Engineer: Which surface of the target, an aldehyde-activating protein from Pseudomonadota, does this minibinder cover?

Target: MTMATQHYTGSCQCGAVAFEADLDLDRTVTCNCSRCRKLGSILAFTPESSFSLNEGGETALNEYRFNTHKITHLFCATCGIEPMARATAPDGTPTVAVNVRCLDGVDLKSLTPHEHDGASA

Starting binder: GPGGEEERRERDERIQNRLLVQAFEEVIAEGEPDERRAFRRAMRRARRRLRRAGVPPDIDDDYSLFLFAAFLTPLDAYRRQ

Predicted starting complex, target first:
Amino acid sequence: MTMATQHYTGSCQCGAVAFEADLDLDRTVTCNCSRCRKLGSILAFTPESSFSLNEGGETALNEYRFNTHKITHLFCATCGIEPMARATAPDGTPTVAVNVRCLDGVDLKSLTPHEHDGASA
Amino acid sequence: GPGGEEERRERDERIQNRLLVQAFEEVIAEGEPDERRAFRRAMRRARRRLRRAGVPPDIDDDYSLFLFAAFLTPLDAYRRQ
């Protein structure tokens, strides 16, 4: 593992949502909050400026928000996979949480995610 | 009263974000070595201050991931040791 940002591609299961992102996979997170624990997602965070969707990808996604609605969870309307979520970071930066399970060519067992205790928040 | 709910909400969110960042910076400066304890301590501190300021203290567990991600970079110094 390197501690460097690299460029990745990924998609939902059916391919309707495909994306590219610059990510540092040495900085991944799992969360036990009510949604993340059910998804089983492993997240990496990147500015929106370093993330892009395929043409048509925005309309292929459905939104889900709960609690204070600060997070927009985005899942494929066809296959149900959630490849990402969006929010504004505290410094005002538009930010994407990318589900790294959706990345092409990544050995998930090689990851060492930080465990975030979202359930106690 | 002409105060738009959106204007009030935006002001509250700015105060929330400012007090959260301040609390995280303080806890880091205090030298808490455990990332989970640091995060929980900062959240408690920020919520207490928000209540005193009359700003809603309800920061949900979903958004806490984005706060944690923003916090991770300052804590990365533990890894250089």
């Amino acid at each position: 593992m390197t501690m460097a940002t690299q460029h990745y591609t990924g998609s939902c299961q059916c391919g309707a949502v495909a994306f590219e992102a610059d990510l540092d996979l040495d900085r991944t997170v799992t969360c036990n909050c009510s949604r993340c624990r059910k998804l089983g997602s492993i997240l990496a965070f990147t500015p929106e400026s370093s993330f892009s969707l395929n043409e048509g990808g925005e309309t292929a996604l459905n939104e889900y928000r709960f609690n204070t609605h600060k997070i927009t969870h985005l899942f494929c309307a066809t296959c149900g996979i959630e490849p990402m979520a969006r929010a504004t970071a505290p410094d005002g930066t538009p930010t994407v949480a990318v589900n790294v399970r959706c990345l092409d060519g990544v050995d998930l067992k090689s990851l060492t995610p930080h465990e975030h205790d979202g359930a106690s928040a | 009263g002409p105060g738009g709910e959106e204007e009030r909400r935006e002001r509250d969110e700015r105060i929330q974000n400012r007090l959260l960042v301040q609390a995280f910076e303080e806890v880091i400066a205090e030298g808490e070595p455990d990332e989970r304890r640091a995060f929980r301590r900062a959240m408690r501190r920020a919520r207490r201050r928000l209540r005193r300021a009359g700003v809603p203290p309800d920061i949900d567990d979903d958004y806490s991931l984005f706060l944690f991600a923003a916090f991770l970079t300052p804590l990365d110094a533990y890894r250089r040791q």

Analyst: It covers strands carrying target F45, I71, A87, H114 and H116, plus loops around C33, K70 and P90. The binder's third helix makes most of the contacts. All structures and binding effects here are computed, not measured. Each mutant is built on and compared with the best binder so far, the template.

Engineer: Where does A69R stand relative to the starting template?

Analyst: Far behind in predicted binding. Binder A69, in helix 3, rests against target F45. With arginine there is no reliable bound arrangement, perhaps because a long, charged side chain cannot fit where a methyl group does.

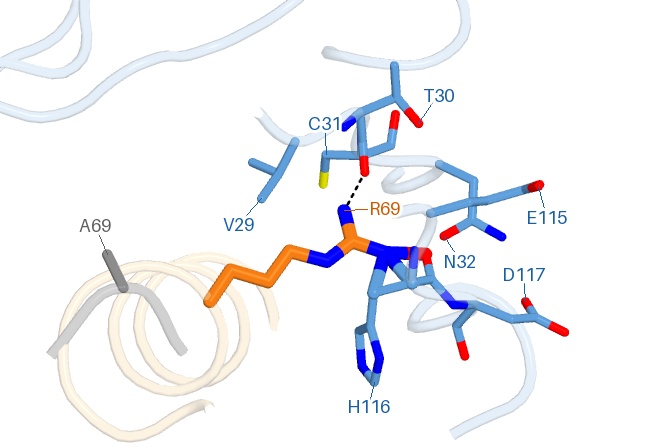
A69R, with the old side chain gray, the new one orange, and target residues including V29, C31 and H116 blue. Here and below, any dashes link polar atoms that lie close in one sampled model; some don't hold up in repeat predictions, and the text doesn't count them.

Engineer: Does F66R improve binding, or is it a liability?

Analyst: It's predicted to be a severe liability. Binder F66, in helix 3, sits in a largely nonpolar patch formed by target F45, I71, A87, T95 and A97. The mutant cannot be placed with confidence, plausibly because burying a charge there is costly.

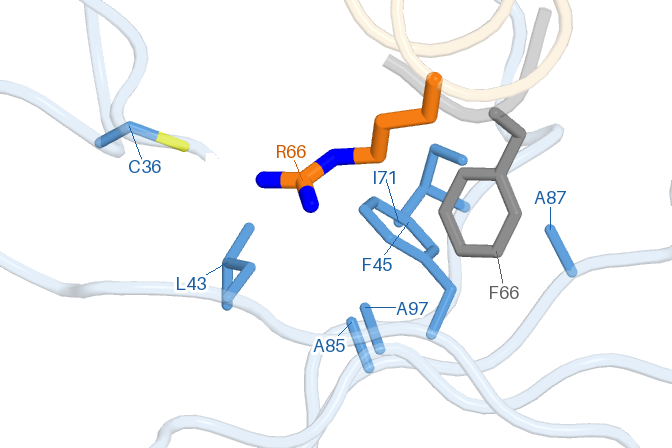
F66R overlaid on the template's pose, with target F45, I71, A87 and A97.

Engineer: For R36E, which way does binding move?

Analyst: Upward, in the prediction. In helix 2, binder R36 makes a salt bridge and a backbone hydrogen bond with target E115. Glutamate instead lies against target H114 and H116, hydrogen-bonding to both and to the D117 backbone, so an acceptor seems to suit these histidines. Binder E13 also gains a salt bridge to target K70, and binder D61 bonds to target S34. R36E joins the template.

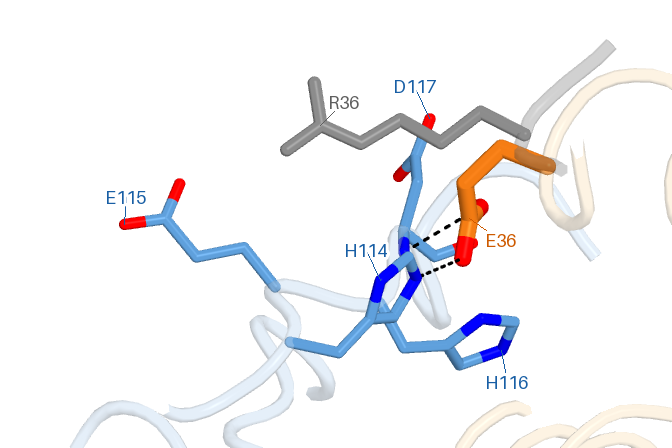
R36E with target H114, E115, H116 and D117.

Engineer: Where does D62E stand against that template?

Analyst: Far behind, as modelled. Binder D62, early in helix 3, touches target F66 and I71 and hydrogen-bonds to N67 and H73. Glutamate keeps the charge yet yields no dependable complex, suggesting that length matters.

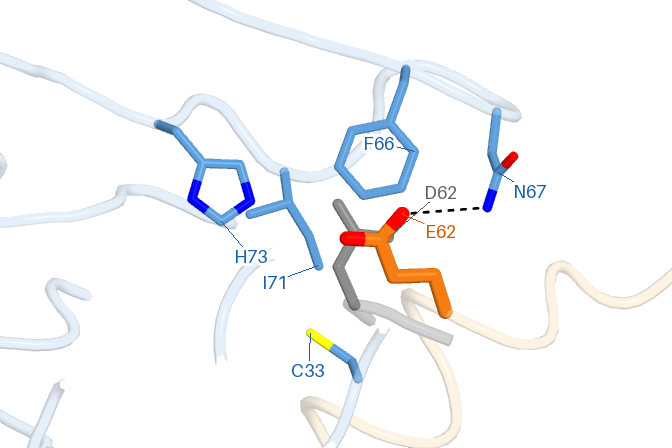
D62E with target F66, N67, I71 and H73.

Engineer: Do E10A, E13D, S64Y and F66W together help or hurt?

Analyst: They improve predicted binding, and all are carried forward. In helix 1, position 10 has no steady contact either way, while D13 keeps the salt bridge to target K70. In helix 3, Y64 trades serine's hydrogen bond to target H116 for packing against H116, G118 and A121. W66 keeps phenylalanine's contacts and adds target V96.

Binder L20, V21 and L72 also reach the target, while E36 and Y63 lose some contacts. The larger rings may fill the surface better, but no single substitution can take the credit.

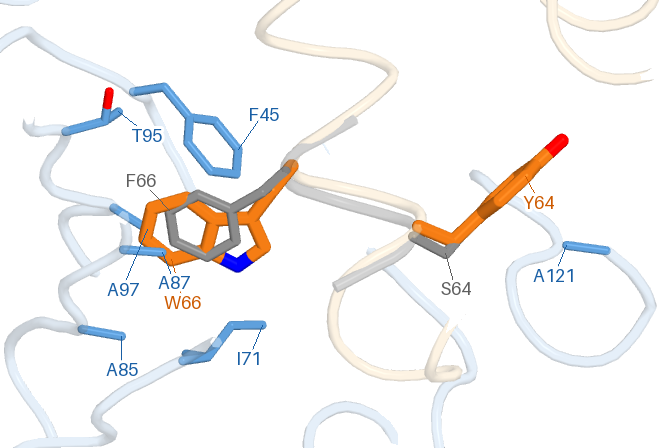
F66W and S64Y with target F45, I71, A87, A97 and A121.

Engineer: Does N17D shift binding in either direction?

Analyst: No appreciable change is predicted, so the template keeps N17. Either side chain rests on target P90 from helix 1, a contact apparently indifferent to the added charge.

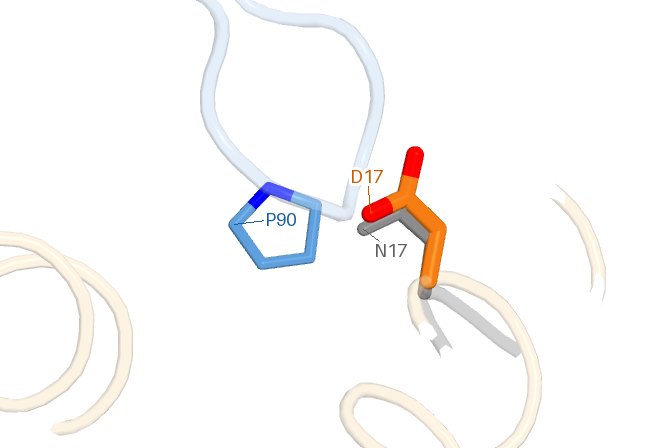
N17D with target P90.

Engineer: Where does a mutant with D62V, Y63E, F68N and A70Y stand?

Analyst: Far behind in the prediction, with no trustworthy placement. These helix 3 substitutions remove D62's hydrogen-bonding group, the Y63 ring against target K70 and I71, and the F68 ring against target H114 and H116. They also add bulk near target A89 and P90. Any of these could contribute.

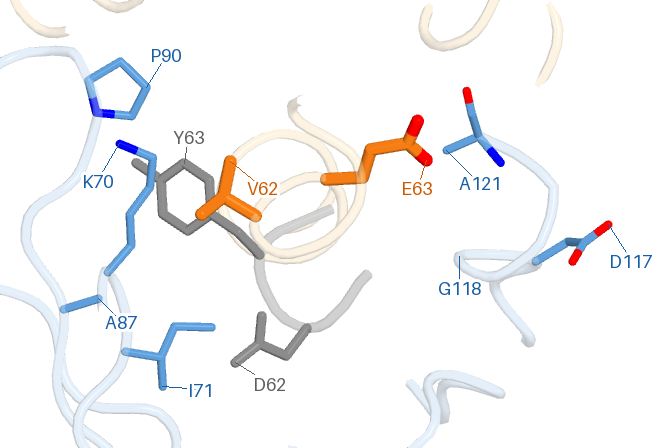
Y63E and D62V overlaid on the template's pose, with target residues including K70, I71, A87 and P90.

Engineer: Is combining F39L, D61N, D62N and D76N an improvement or a liability?

Analyst: A major predicted liability. In the template, helix 2's F39 touches target H116. In helix 3, D61 bonds to target S34 and N67, D62 to target N67 and H73, and D76 pairs with target R27. No convincing complex remains. Neutralizing the acids may be responsible, though the lost ring could matter too.

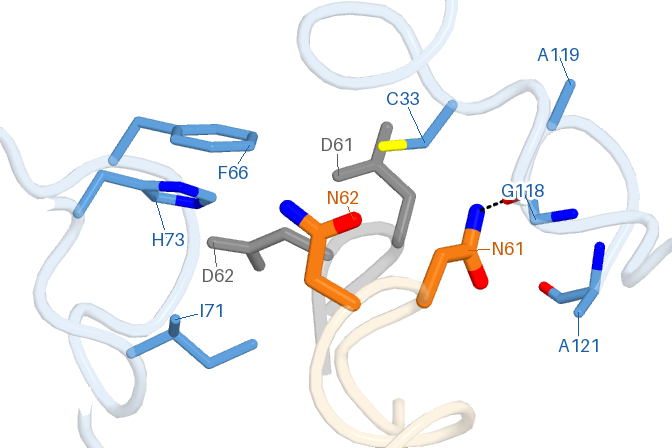
D61N and D62N with target C33, F66, I71 and H73.

Engineer: Which direction does D61E take binding?

Analyst: Sharply downward, as computed. Binder D61 begins helix 3, touching target C33 and bonding to N67 and to both backbone and side chain of S34. The mutant's placement is uncertain; the longer acid may overshoot those partners.

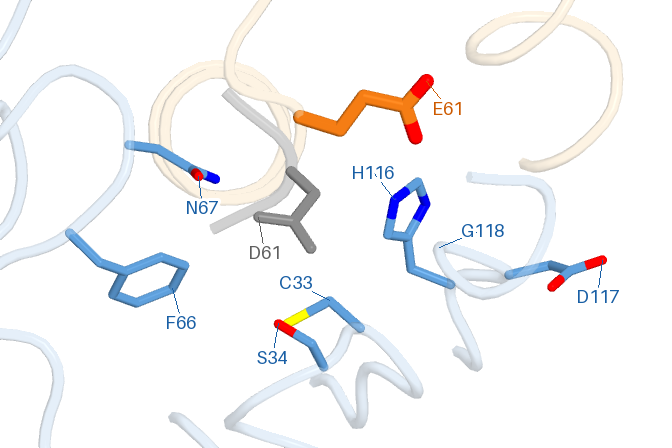
D61E with target C33, S34 and N67.

Engineer: How does A70Y alone compare with the template?

Analyst: It's predicted to fall behind. Binder A70 only grazes target A89 and P90. Tyrosine packs against both and D91, but binder L20 and V21 lose their contacts with that loop. The ring may crowd out helix 1.

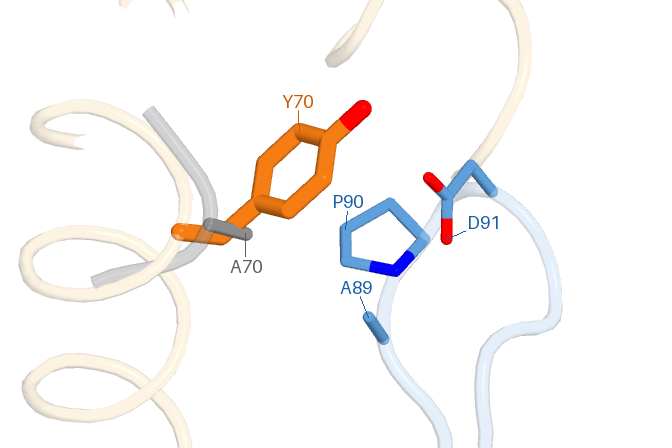
A70Y with target A89, P90 and D91.

Engineer: Does P74F help or hurt?

Analyst: It improves predicted binding and enters the template. Binder P74, in helix 3, has no lasting contact, whereas phenylalanine reaches target D91. Binder D58 gains packing with target T68 and a salt bridge to K70, while binder D60 and D61 lose hydrogen bonds to target T68 and N67, respectively. The new packing may help, as may removing proline from a helix.

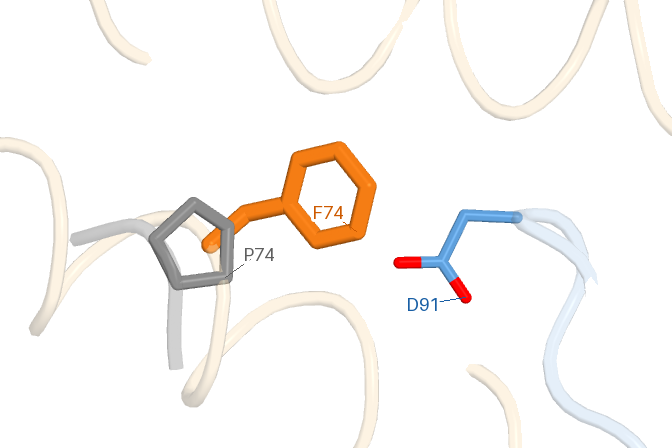
P74F with target D91.

Engineer: Which way does binding go with D13L, W66F, F68R and F74A?

Analyst: Downward, in the model. L13 loses the salt bridge to target K70, F66 no longer reaches target V96, R68 keeps target H114 but loses H116, and A74 gives up target D91. Binder E36 and F39 also lose contacts with target H116. The cost may be shared among these losses.

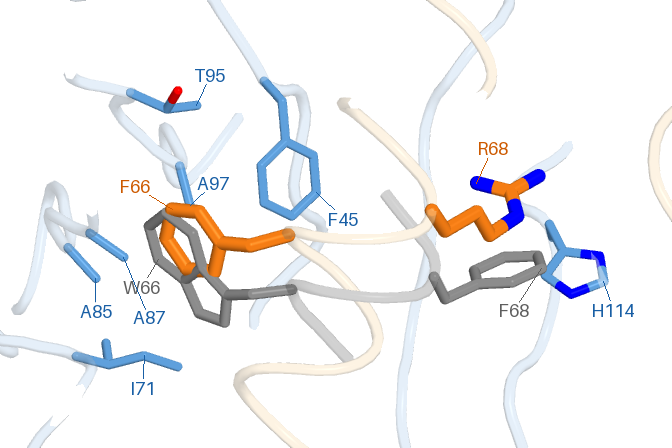
W66F and F68R with target F45, I71, A97 and H114.

Engineer: Where do N17L, E36S, D60H and F68S together leave the binder?

Analyst: Far behind in predicted binding, with no well-defined complex. The substitutions alter N17's contact with target P90, shorten both E36 and F68 beside target H114 and H116, and replace D60, a loop residue bonded to target N67. Weakened contact with the histidines is a plausible cause, but it isn't isolated.

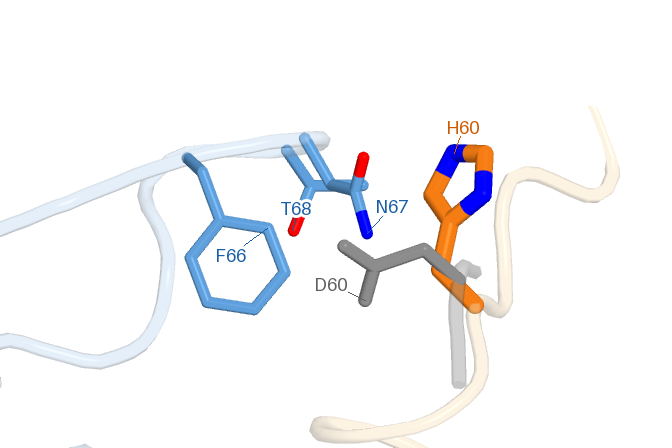
D60H with target F66, N67 and T68.

Engineer: Is E35A an improvement or a liability?

Analyst: Neither; it's predicted to be about neutral, and E35 stays. Alanine removes a salt bridge from helix 2 to target R27. Binder L72 also loses contact with that arginine, but binder R79's like charge is no longer close to it, which may compensate.

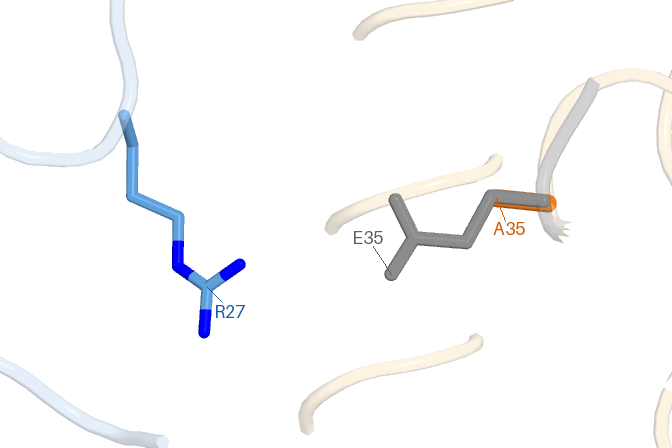
E35A with target R27.

Engineer: What is the direction for L65S?

Analyst: Predicted binding declines. From helix 3, binder L65 spans target C31, F45 and H116, while serine reaches only C31. Binder E36 also loses its bonds to the target histidines. A small polar group probably leaves this space underfilled.

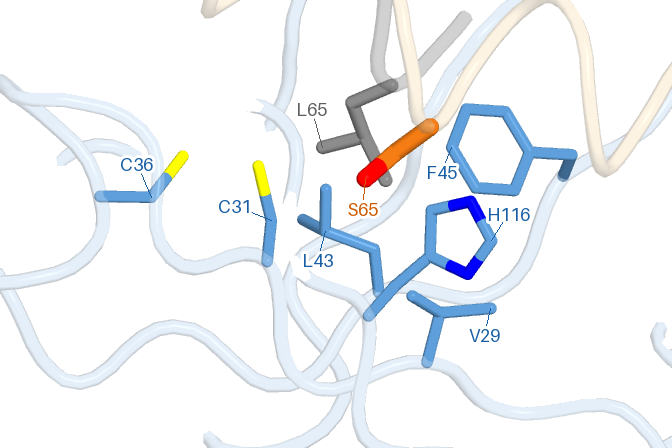
L65S with target C31, F45 and H116.

Engineer: Where does W66R stand?

Analyst: Far behind the template, by prediction. Tryptophan covers the patch around target F45, I71 and A97, and arginine again gives no credible bound arrangement. As with F66R, charge seems ill-suited to this nonpolar surface.

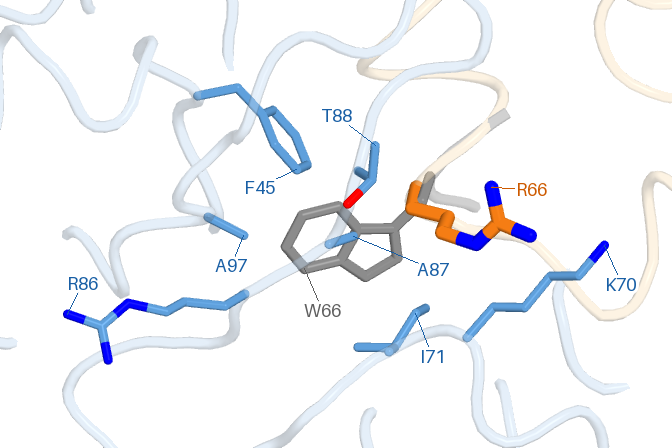
W66R with target F45, I71, A87 and A97.

Engineer: Does D62K help or hurt?

Analyst: It's expected to hurt binding badly. Lysine touches target C33, C36 and F66, but gives up I71 and the hydrogen bond to H73. Binder E36 loses its histidine bonds too. Taken with D62E, this suggests the site needs both short reach and a hydrogen-bond acceptor.

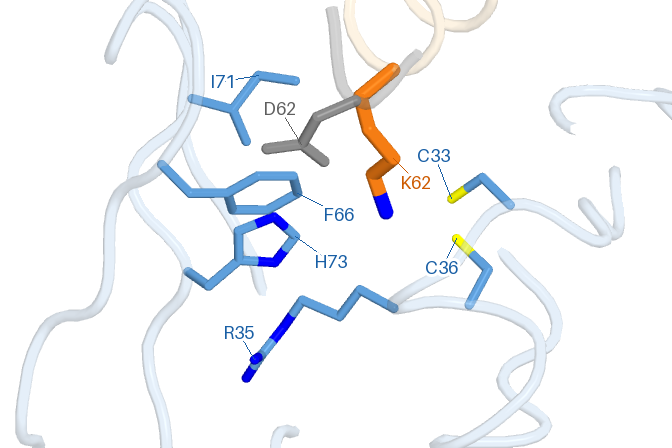
D62K with target C33, C36, F66 and H73.

Engineer: How does binding move with D13E, Q16E, Y64S and W66F?

Analyst: Downward, as predicted. The salt bridge to target K70 passes along helix 1 from position 13 to E16. S64 hydrogen-bonds to target H116 instead of packing against H116 and A121, and binder F66 loses target V96. Since a salt bridge survives, reduced aromatic packing is the likelier explanation, though the effects aren't separated.

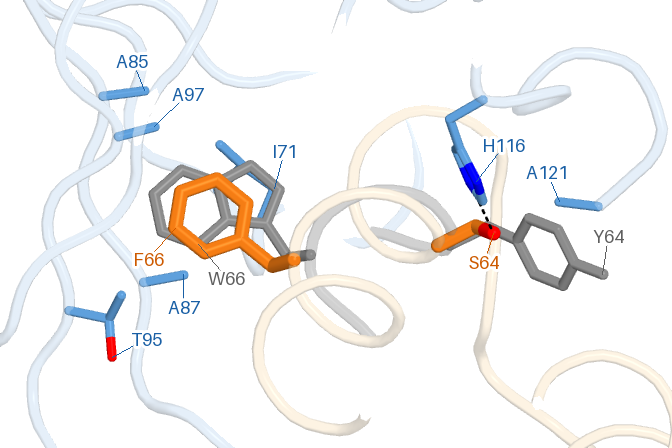
W66F and Y64S with target I71, A87, A97, H116 and A121.

Engineer: Which design is best overall?

Analyst: The template carrying E10A, E13D, R36E, S64Y, F66W and P74F. Its predicted binding is far better than the starting binder's, and its interface is modelled with confidence.

Final binder: GPGGEEERRARDDRIQNRLLVQAFEEVIAEGEPDEERAFRRAMRRARRRLRRAGVPPDIDDDYYLWLFAAFLTFLDAYRRQ

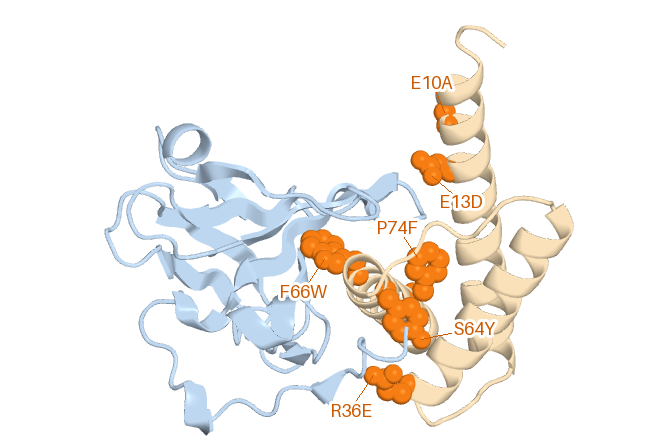
The final complex, with the target pale blue, the binder pale orange, and side chains that differ from the start as orange spheres.

Engineer: What does this target want from a binder?

Analyst: The predictions favor a nonpolar center on helix 3: a large aromatic at 66, leucine at 65 and a small residue at 69, all against target F45. Beside it, they favor short acids at 61 and 62, facing target S34 and H73. Target H114 and H116 suit glutamate at binder position 36, and phenylalanine at 74 extends the interface to target D91.

Tryptophan over phenylalanine at 66, and rings at 64 and 68, have support only from combined substitutions. Binder positions 17 and 35 tolerate the single changes tried.

The predictions argue against arginine at 66 or 69, lengthening either aspartate at 61 or 62, lysine at 62, serine at 65, and a bulky ring at 70.